Review of a nanobody design against 7,8-dihydroneopterin aldolase

The starting design is a nanobody (VHH) modelled with all three CDR loops against 7,8-dihydroneopterin aldolase from Pelagibaculum spongiae, at a site formed mainly by two helical stretches and the loop between them. Every structure and outcome here is a computed prediction, and none rests on a binding measurement.

Target sequence: MSDTVFIHDLQFPAIIGIMDHERLQRQTVSMDIEFTTDISKAAASGNIEDTVSYAEVAERVTELAQNGEYLLVESLAEDSAQLILQSYSAIEQVTIKVAKPDILPNAGAVGVKIERRR

Starting nanobody: EVQLVESGGGLVQAGESLRLSCAASGSTFGILVSGWYRQPPGKQREGVAAILFSGRTRYAESVKGRFAISKANAKNTVYLQMNSLRPEDTAVYYCKVHKGFKDYWGQGTQVTVSS

Predicted starting complex, target first:
């Protein structure tokens, strides 16, 4: 049994995509991030150093996306997973969805979902 | 704070190569993006190449196939290998890193390519 920490519908503007207008104008990126970690130690101790801050994870992934000018949602998803796993040894597995909610007029969003494990 | 020192600039003839180095010091943990920018005489500063923490790279169209960015994490150093140099590559080259929601810039190194 592994606990899951999640961030749903993290939204921010970023340069992403290969089309000319996408390279010049930021668009909304929506991300879902879930990660598997053992929270029992932090729950028992009350010590914040025994847990992974989802606020910090969200901030770091947003910073990456806003400064990476990614061409592909796949690449942003991969690098986000790598950043999380490299930054937090307590995280055993991460699931990342990267979506562009405004790209297709008749779809709610298009994107990629990946799972990576340590 | 991050401090950046560029080196490797100079005067070369067209067709020759140079390798620029950017050594980072100070609080270098957590650098997300490192890159090279250049400012040609009388023109605005423009992006040349970038390398992300993951090793993923990006290049300006004008330098693709001629320039290569790389990094040595153990040395906190980013390199720009510039091959097949042209007079239009003449510029002051600046190193930039992004960390902690801030951009840090080097002082620049002059590259002059004579015809």
């Amino acid at each position: 049994m592994s606990d899951t920490v999640f961030i749903h519908d993290l939204q921010f503007p970023a340069i992403i995509g290969i089309m000319d207008h996408e390279r010049l104008q930021r668009q909304t990126v929506s991300m879902d991030i879930e990660f598997t970690t053992d929270i029992s130690k932090a729950a028992a101790s009350g010590n914040i150093e025994d847990t992974v801050s989802y606020a910090e994870v969200a901030e770091r992934v947003t910073e990456l996306a806003q400064n990476g000018e990614y061409l592909l949602v796949e690449s942003l998803a991969e690098d986000s997973a790598q950043l999380i796993l490299q930054s937090y040894s307590a995280i055993e597995q991460v699931t990342i969805k990267v979506a562009k909610p405004d790209i297709l007029p008749n779809a709610g969003a298009v994107g990629v979902k990946i799972e990576r494990r340590r | 704070e991050v401090q950046l020192v560029e080196s490797g600039g100079g005067l070369v003839q067209a067709g020759e190569s140079l390798r620029l180095s950017c050594a980072a010091s100070g609080s270098t943990f957590g650098i997300l993006v490192s890159g090279w920018y250049r400012q040609p005489p009388g023109k605005q500063r423009e992006g040349v190449a970038a390398i992300l923490f993951s090793g993923r790279t990006r290049y300006a169209e004008s330098v693709k196939g001629r320039f290569a960015i790389s990094k040595a994490n153990a040395k906190n150093t980013v390199y720009l290998q510039m091959n097949s140099l042209r007079p239009e590559d003449t510029a002051v080259y600046y190193c930039k890193v992004h960390k902690g929601f801030k951009d840090y810039w080097g002082q620049g190194t002059q590259v002059t390519v004579s015809s």

Numbering is sequential along each chain, with no antibody scheme applied. In CDR1, Leu32 and Val33 rest on the target's Glu63, Leu83 and Asn67. In CDR2, Leu52 and Phe53 cover a partly hydrophobic patch, Ser54 and Arg56 meet the target's Asp79, and Arg58 reaches its loop at Gly68 and Glu69. In CDR3, His98, Gly100 and Phe101 gather around the target's Glu63. Each variant is built on and compared with the working design, meaning the best so far.

Variant 1. L32F+G100A changes a leucine that lies against the target's Glu63 and Leu83, and a glycine whose backbone hydrogen-bonds to Glu63. The pair comes out far behind in the prediction, with no reliable placement on the target. The larger ring may crowd the helix, or alanine may disturb the CDR3 backbone, but the two effects cannot be separated.

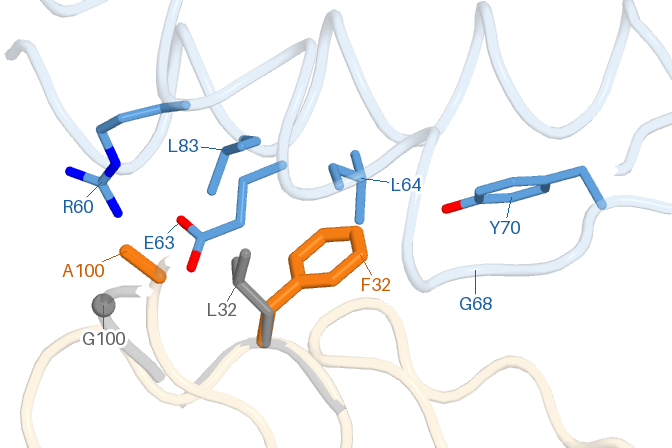
L32F+G100A laid onto the earlier pose near the target's Glu63, Leu64 and Leu83, with old side chains gray, new ones orange and target residues blue. Each close-up shows one of several predicted models, with close polar atoms joined by dashes; a bond that most other predictions lack is treated as absent in the text.

Variant 2. L52F+F53T alters Leu52, which leans on the target's Tyr70, and Phe53, which contacts its Leu64, Asp79, Gln82 and Leu83. The calculation strongly disfavors the variant and settles on no clear binding mode. Threonine is too small to cover what the phenyl ring covers, a plausible cost, although the extra bulk at 52 could also contribute.

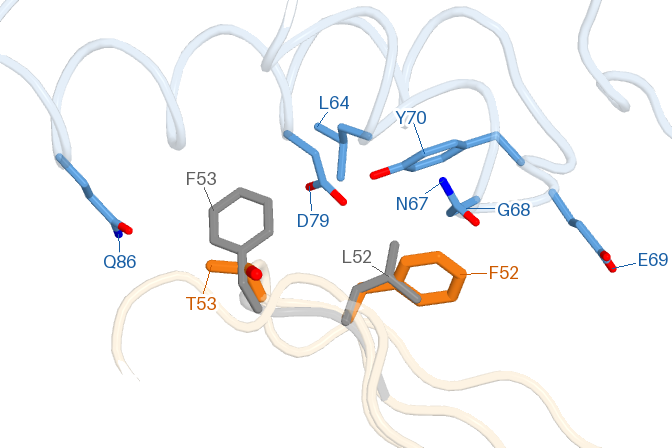
L52F+F53T laid onto the earlier pose, with the target's Leu64, Tyr70 and Asp79.

Variant 3. In R58K+F101I, the outgoing arginine hydrogen-bonds to the backbone of the target's Gly68 and lies along Glu69, close to the like-charged Arg23. The outgoing phenylalanine rests on the target's Glu59 and Glu63, with a backbone hydrogen bond to Glu63. This variant scores far below the working design, and its position is uncertain. Lysine keeps the charge without arginine's broad hydrogen-bonding group, and isoleucine lacks the flat ring, so either loss could matter.

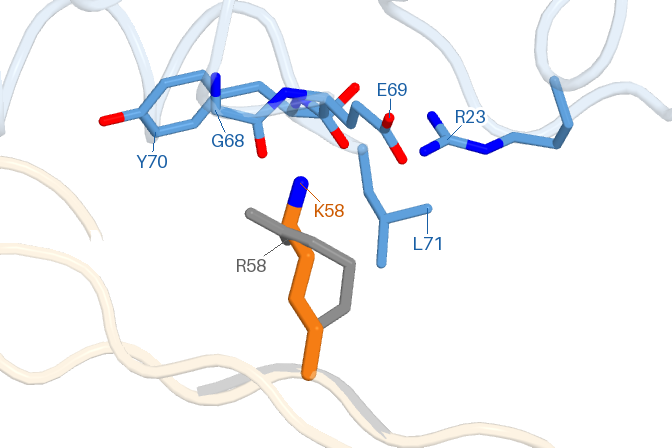
R58K laid onto the earlier pose beside the target's Arg23, Gly68 and Glu69.

Variant 4. R58G+K99Q removes the side chain that reaches the target's Gly68 and Glu69, and replaces a lysine that only grazes its Glu63. The prediction puts it far behind, without a dependable complex. Lost loop contacts are a likely cause, though both mutations also remove positive charge near an acidic surface.

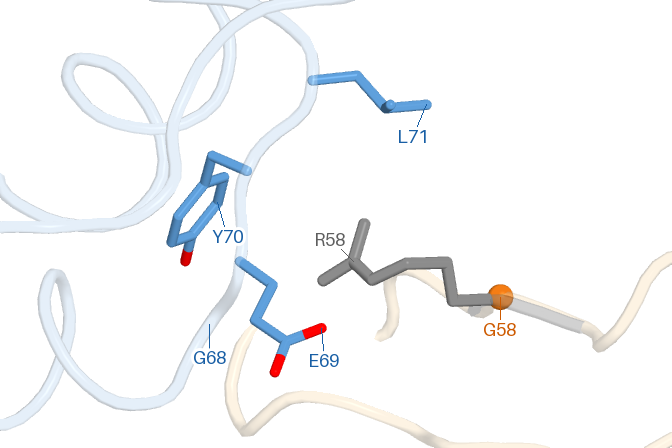
R58G laid onto the earlier pose next to the target's Gly68, Glu69 and Tyr70.

Variant 5. L52W+F53Y enlarges both the residue on the target's Tyr70 and the one on its Leu64 and Leu83. It is heavily disfavored by the calculation, which finds no convincing way to dock it. Tryptophan may not fit, or the tyrosine hydroxyl may be buried without a partner.

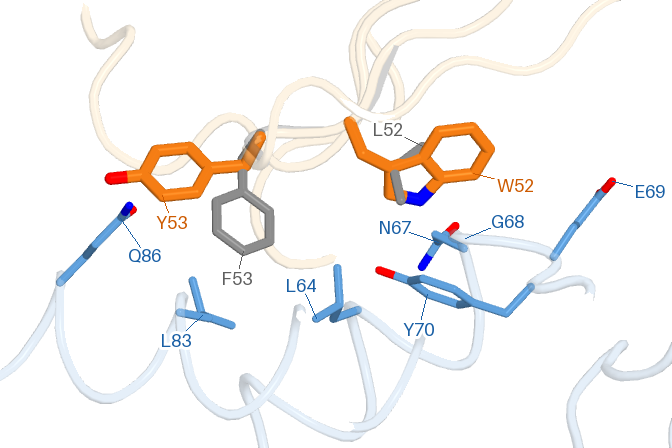
L52W+F53Y laid onto the earlier pose among the target's Leu64, Tyr70 and Leu83.

Variant 6. R58S shortens the arginine that contacts the target's Gly68 and Glu69. It scores below the working design. Ser58 makes no lasting contact, and the binder's Val33 also loses its hold on the target's Asn67. This single mutation suggests that reaching the loop is worth more than relieving any repulsion from the target's Arg23.

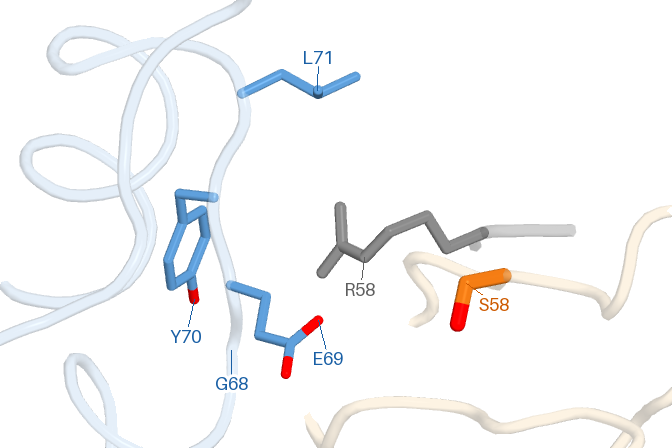
R58S with the target's Gly68, Glu69 and Tyr70.

Variant 7. H98T replaces a histidine that touches and hydrogen-bonds to both Glu63 and Asn67 of the target. The prediction is about level, and the working design keeps histidine. Thr98 still touches Asn67, but the histidine's hydrogen bonds are gone, as is the one from the binder's Phe101 backbone to Glu63. Meanwhile Leu32 picks up the target's Leu64 and Phe101 its Thr62, so the added packing may offset the polar losses.

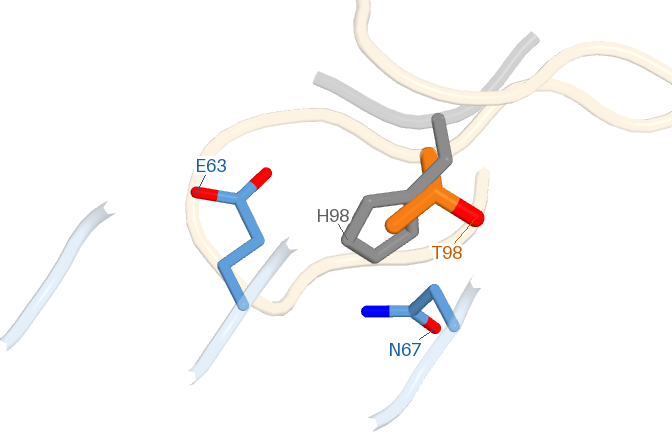
H98T with the target's Glu63 and Asn67.

Variant 8. L52A trims the leucine that rests on the target's Tyr70 to a methyl group. The variant comes out far behind in the prediction and has no trustworthy pose. With nothing else changed, the loss belongs to position 52. Leucine probably fills space against the tyrosine ring that alanine leaves empty, and it may also support the shape of CDR2.

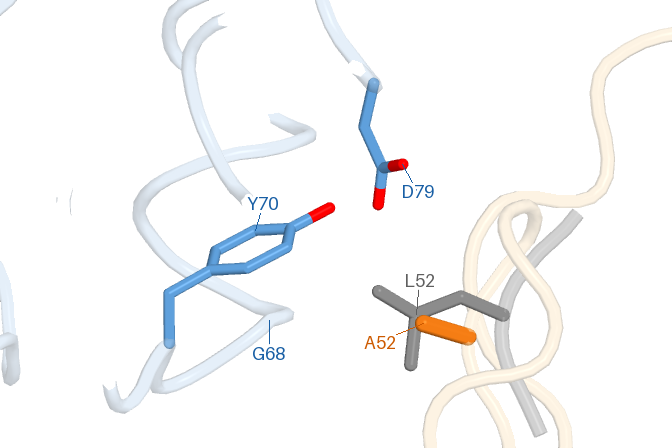
L52A with the target's Gly68, Tyr70 and Asp79.

Variant 9. F29S+S54T changes a CDR1 phenylalanine with no regular target contact and a serine that hydrogen-bonds to the target's Asp79. The calculation favors it, and both mutations enter the working design. Ser29 makes no regular contact either, while Thr54 keeps the hydrogen bond and adds packing against the target's Asp79 and Gln82. Its extra methyl group is the likelier explanation, but an indirect effect of Ser29 is possible. In this model the binder's Arg58 also forms a salt bridge and a backbone hydrogen bond with the target's Glu69, and Leu32 no longer reaches Leu83.

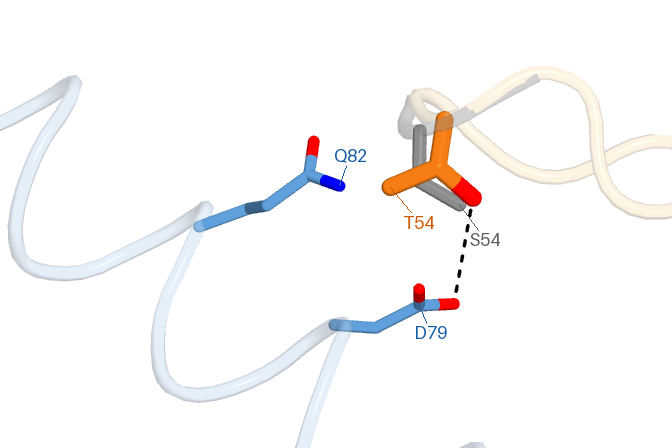
S54T with the target's Asp79 and Gln82.

Variant 10. L32I+R58Y alters the leucine on the target's Glu63 and the arginine now paired with its Glu69. It scores far below the working design, with no well-defined arrangement on the target. Tyrosine cannot form the salt bridge, and isoleucine branches closer to the backbone than leucine does. Either could be responsible.

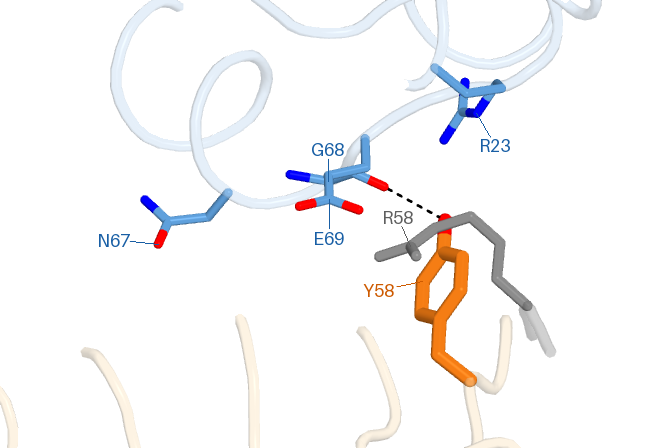
R58Y with the target's Arg23, Gly68 and Glu69.

Variant 11. R58V+F101H exchanges the arginine bound to the target's Gly68 and Glu69 and the ring lying on its Glu59 and Glu63. The calculation disfavors this pair by a wide margin. His101 keeps the ring's contacts and adds hydrogen bonds to both glutamates, and the binder's Leu32 and Leu52 gain the target's Leu64 and Gly68, respectively. However, Val58 touches Glu69 without any polar bond, and the binder's His98 loses the target's Asn67. These losses appear to outweigh the gains, leaving the value of His101 alone unknown.

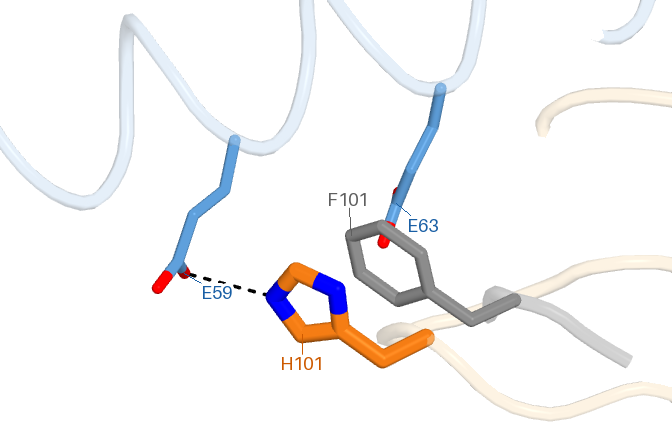
F101H with the target's Glu59 and Glu63.

Variant 12. G100D adds an acidic side chain where glycine offers only a backbone hydrogen bond to the target's Glu63. It comes out ahead in the prediction and becomes the working design. Asp100 retains that bond and forms a salt bridge with the target's Arg60, while the binder's Leu32 gains contact with Leu64. The likely benefit is a new charge pair that leaves the backbone bond intact. Position 100 evidently has room for a side chain, which casts more suspicion on L32F in variant 1.

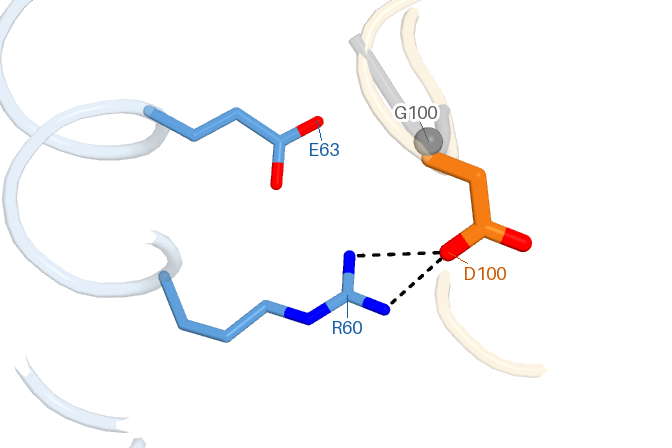
G100D with the target's Arg60 and Glu63.

Variant 13. L32E puts a carboxylate in place of the leucine that sits on the target's Glu63 and Leu64. The variant scores far below the working design. Glu32 forms a salt bridge with the target's Arg60, but it gives up the leucine's packing and lies close to the like-charged Glu63. The binder's Asp100 loses its backbone bond to Glu63, and Arg58 its packing against the target's Glu69. Repulsion and lost hydrophobic contact probably cost more than the salt bridge returns.

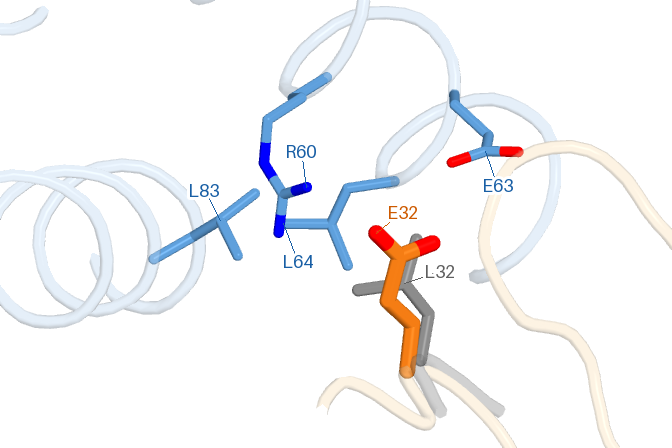
L32E with the target's Arg60, Glu63 and Leu64.

Variant 14. R58I substitutes a branched hydrophobic residue for the arginine bonded to the target's Gly68 and Glu69. It comes out behind in the prediction. Ile58 only brushes those residues and can supply neither hydrogen bonds nor charge. As with serine, the result suggests that this loop needs a long, polar partner.

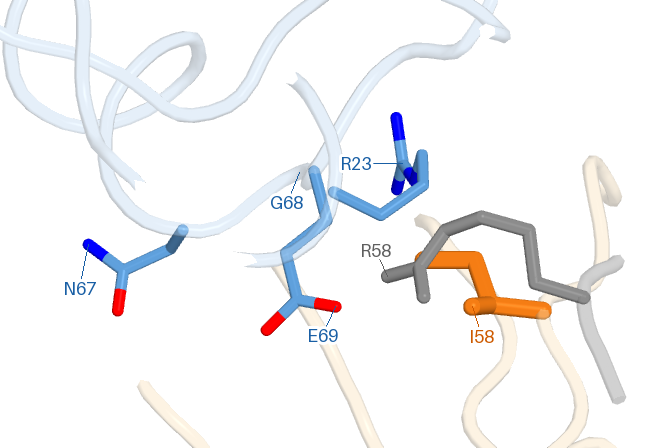
R58I with the target's Arg23, Gly68 and Glu69.

Variant 15. R56K+R58S changes the arginine on the target's Gly68 and Glu69 together with Arg56, which lies on its Tyr70, hydrogen-bonds to Ser75 and forms a salt bridge with Asp79. The variant is disfavored by the calculation. Lys56 keeps the salt bridge and touches Ser75 and Asp79, but loses the Tyr70 contact and the Ser75 hydrogen bond. Ser58 again has no lasting partner. Because R58S was already unfavorable alone, it may explain the drop, and the cost of lysine is unresolved.

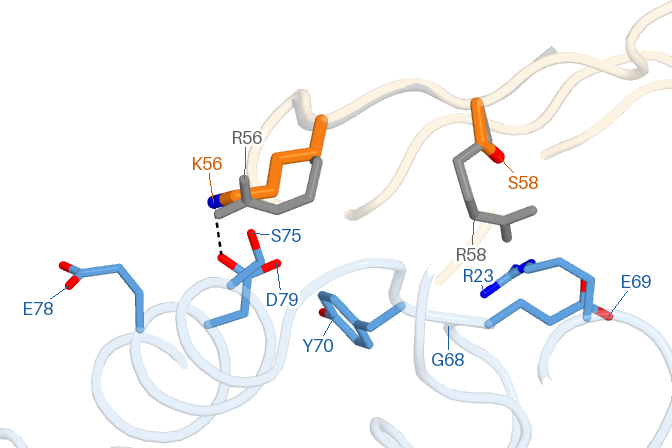
R56K+R58S with the target's Glu69, Tyr70, Ser75 and Asp79.

Variant 16. F53W+R58L enlarges the ring that sits on the target's Leu64, Asp79 and Leu83, and replaces the arginine on its Gly68 and Glu69. It scores far below the working design, and no pose is predicted with confidence. Leucine cannot make the arginine's polar bonds. The drop is larger than with serine or isoleucine alone at 58, which hints that tryptophan also fits poorly.

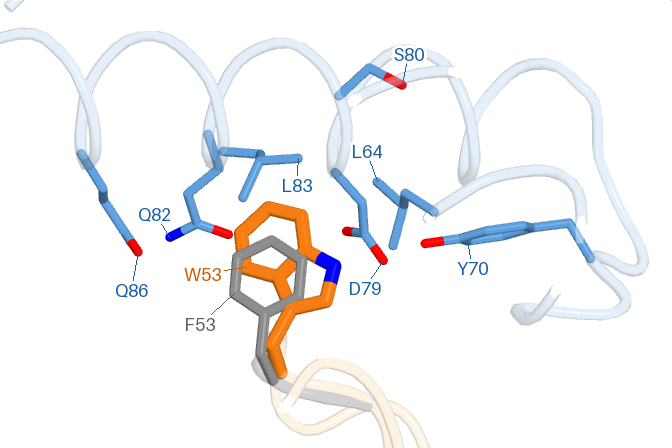
F53W laid onto the earlier pose near the target's Leu64, Asp79 and Leu83.

The best design overall is variant 12, which carries F29S+S54T+G100D. It scores far above the starting design, and its interface is predicted with confidence.

Final nanobody: EVQLVESGGGLVQAGESLRLSCAASGSTSGILVSGWYRQPPGKQREGVAAILFTGRTRYAESVKGRFAISKANAKNTVYLQMNSLRPEDTAVYYCKVHKDFKDYWGQGTQVTVSS

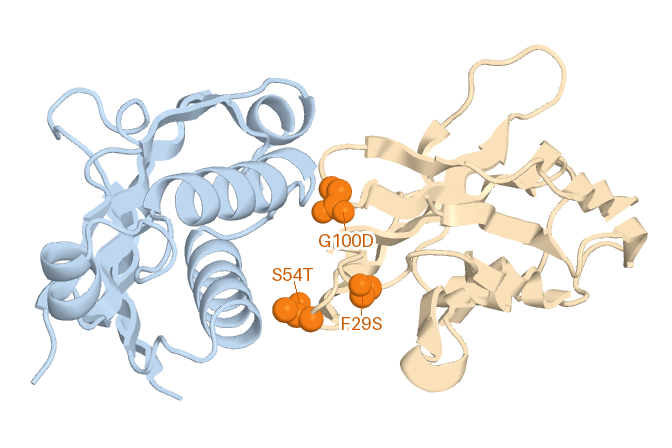
The whole final complex, with the target pale blue, the binder pale orange and the side chains that differ from the start as orange spheres.

Against this target, the predictions favor a hydrophobic center with well-placed polar residues around it. The center is the binder's Leu52 on the target's Tyr70, Phe53 on Leu64 and Leu83, and Leu32 on Glu63 and Leu64. Shrinking 52 or making 32 acidic is strongly disfavored. Every variant with a larger ring at 32, 52 or 53 also falls far behind, though each carries a second mutation.

At the edges, the predictions favor arginine at 58 for the target's Gly68 and Glu69, despite the nearby Arg23, and no variant replacing it keeps pace. The target's Asp79 is served by a positive residue at 56 and a small hydroxyl side chain at 54, where threonine, tested only with Ser29, adds packing. In CDR3, Phe101 covers the target's Glu59, Arg60 and Glu63, while position 98 tolerates histidine or threonine beside Asn67. The target's Arg60 is best met by aspartate at 100, which preserves the backbone bond to Glu63. The calculation disfavors gaining that charge pair at the price of hydrophobic contact and a carboxylate crowded against Glu63.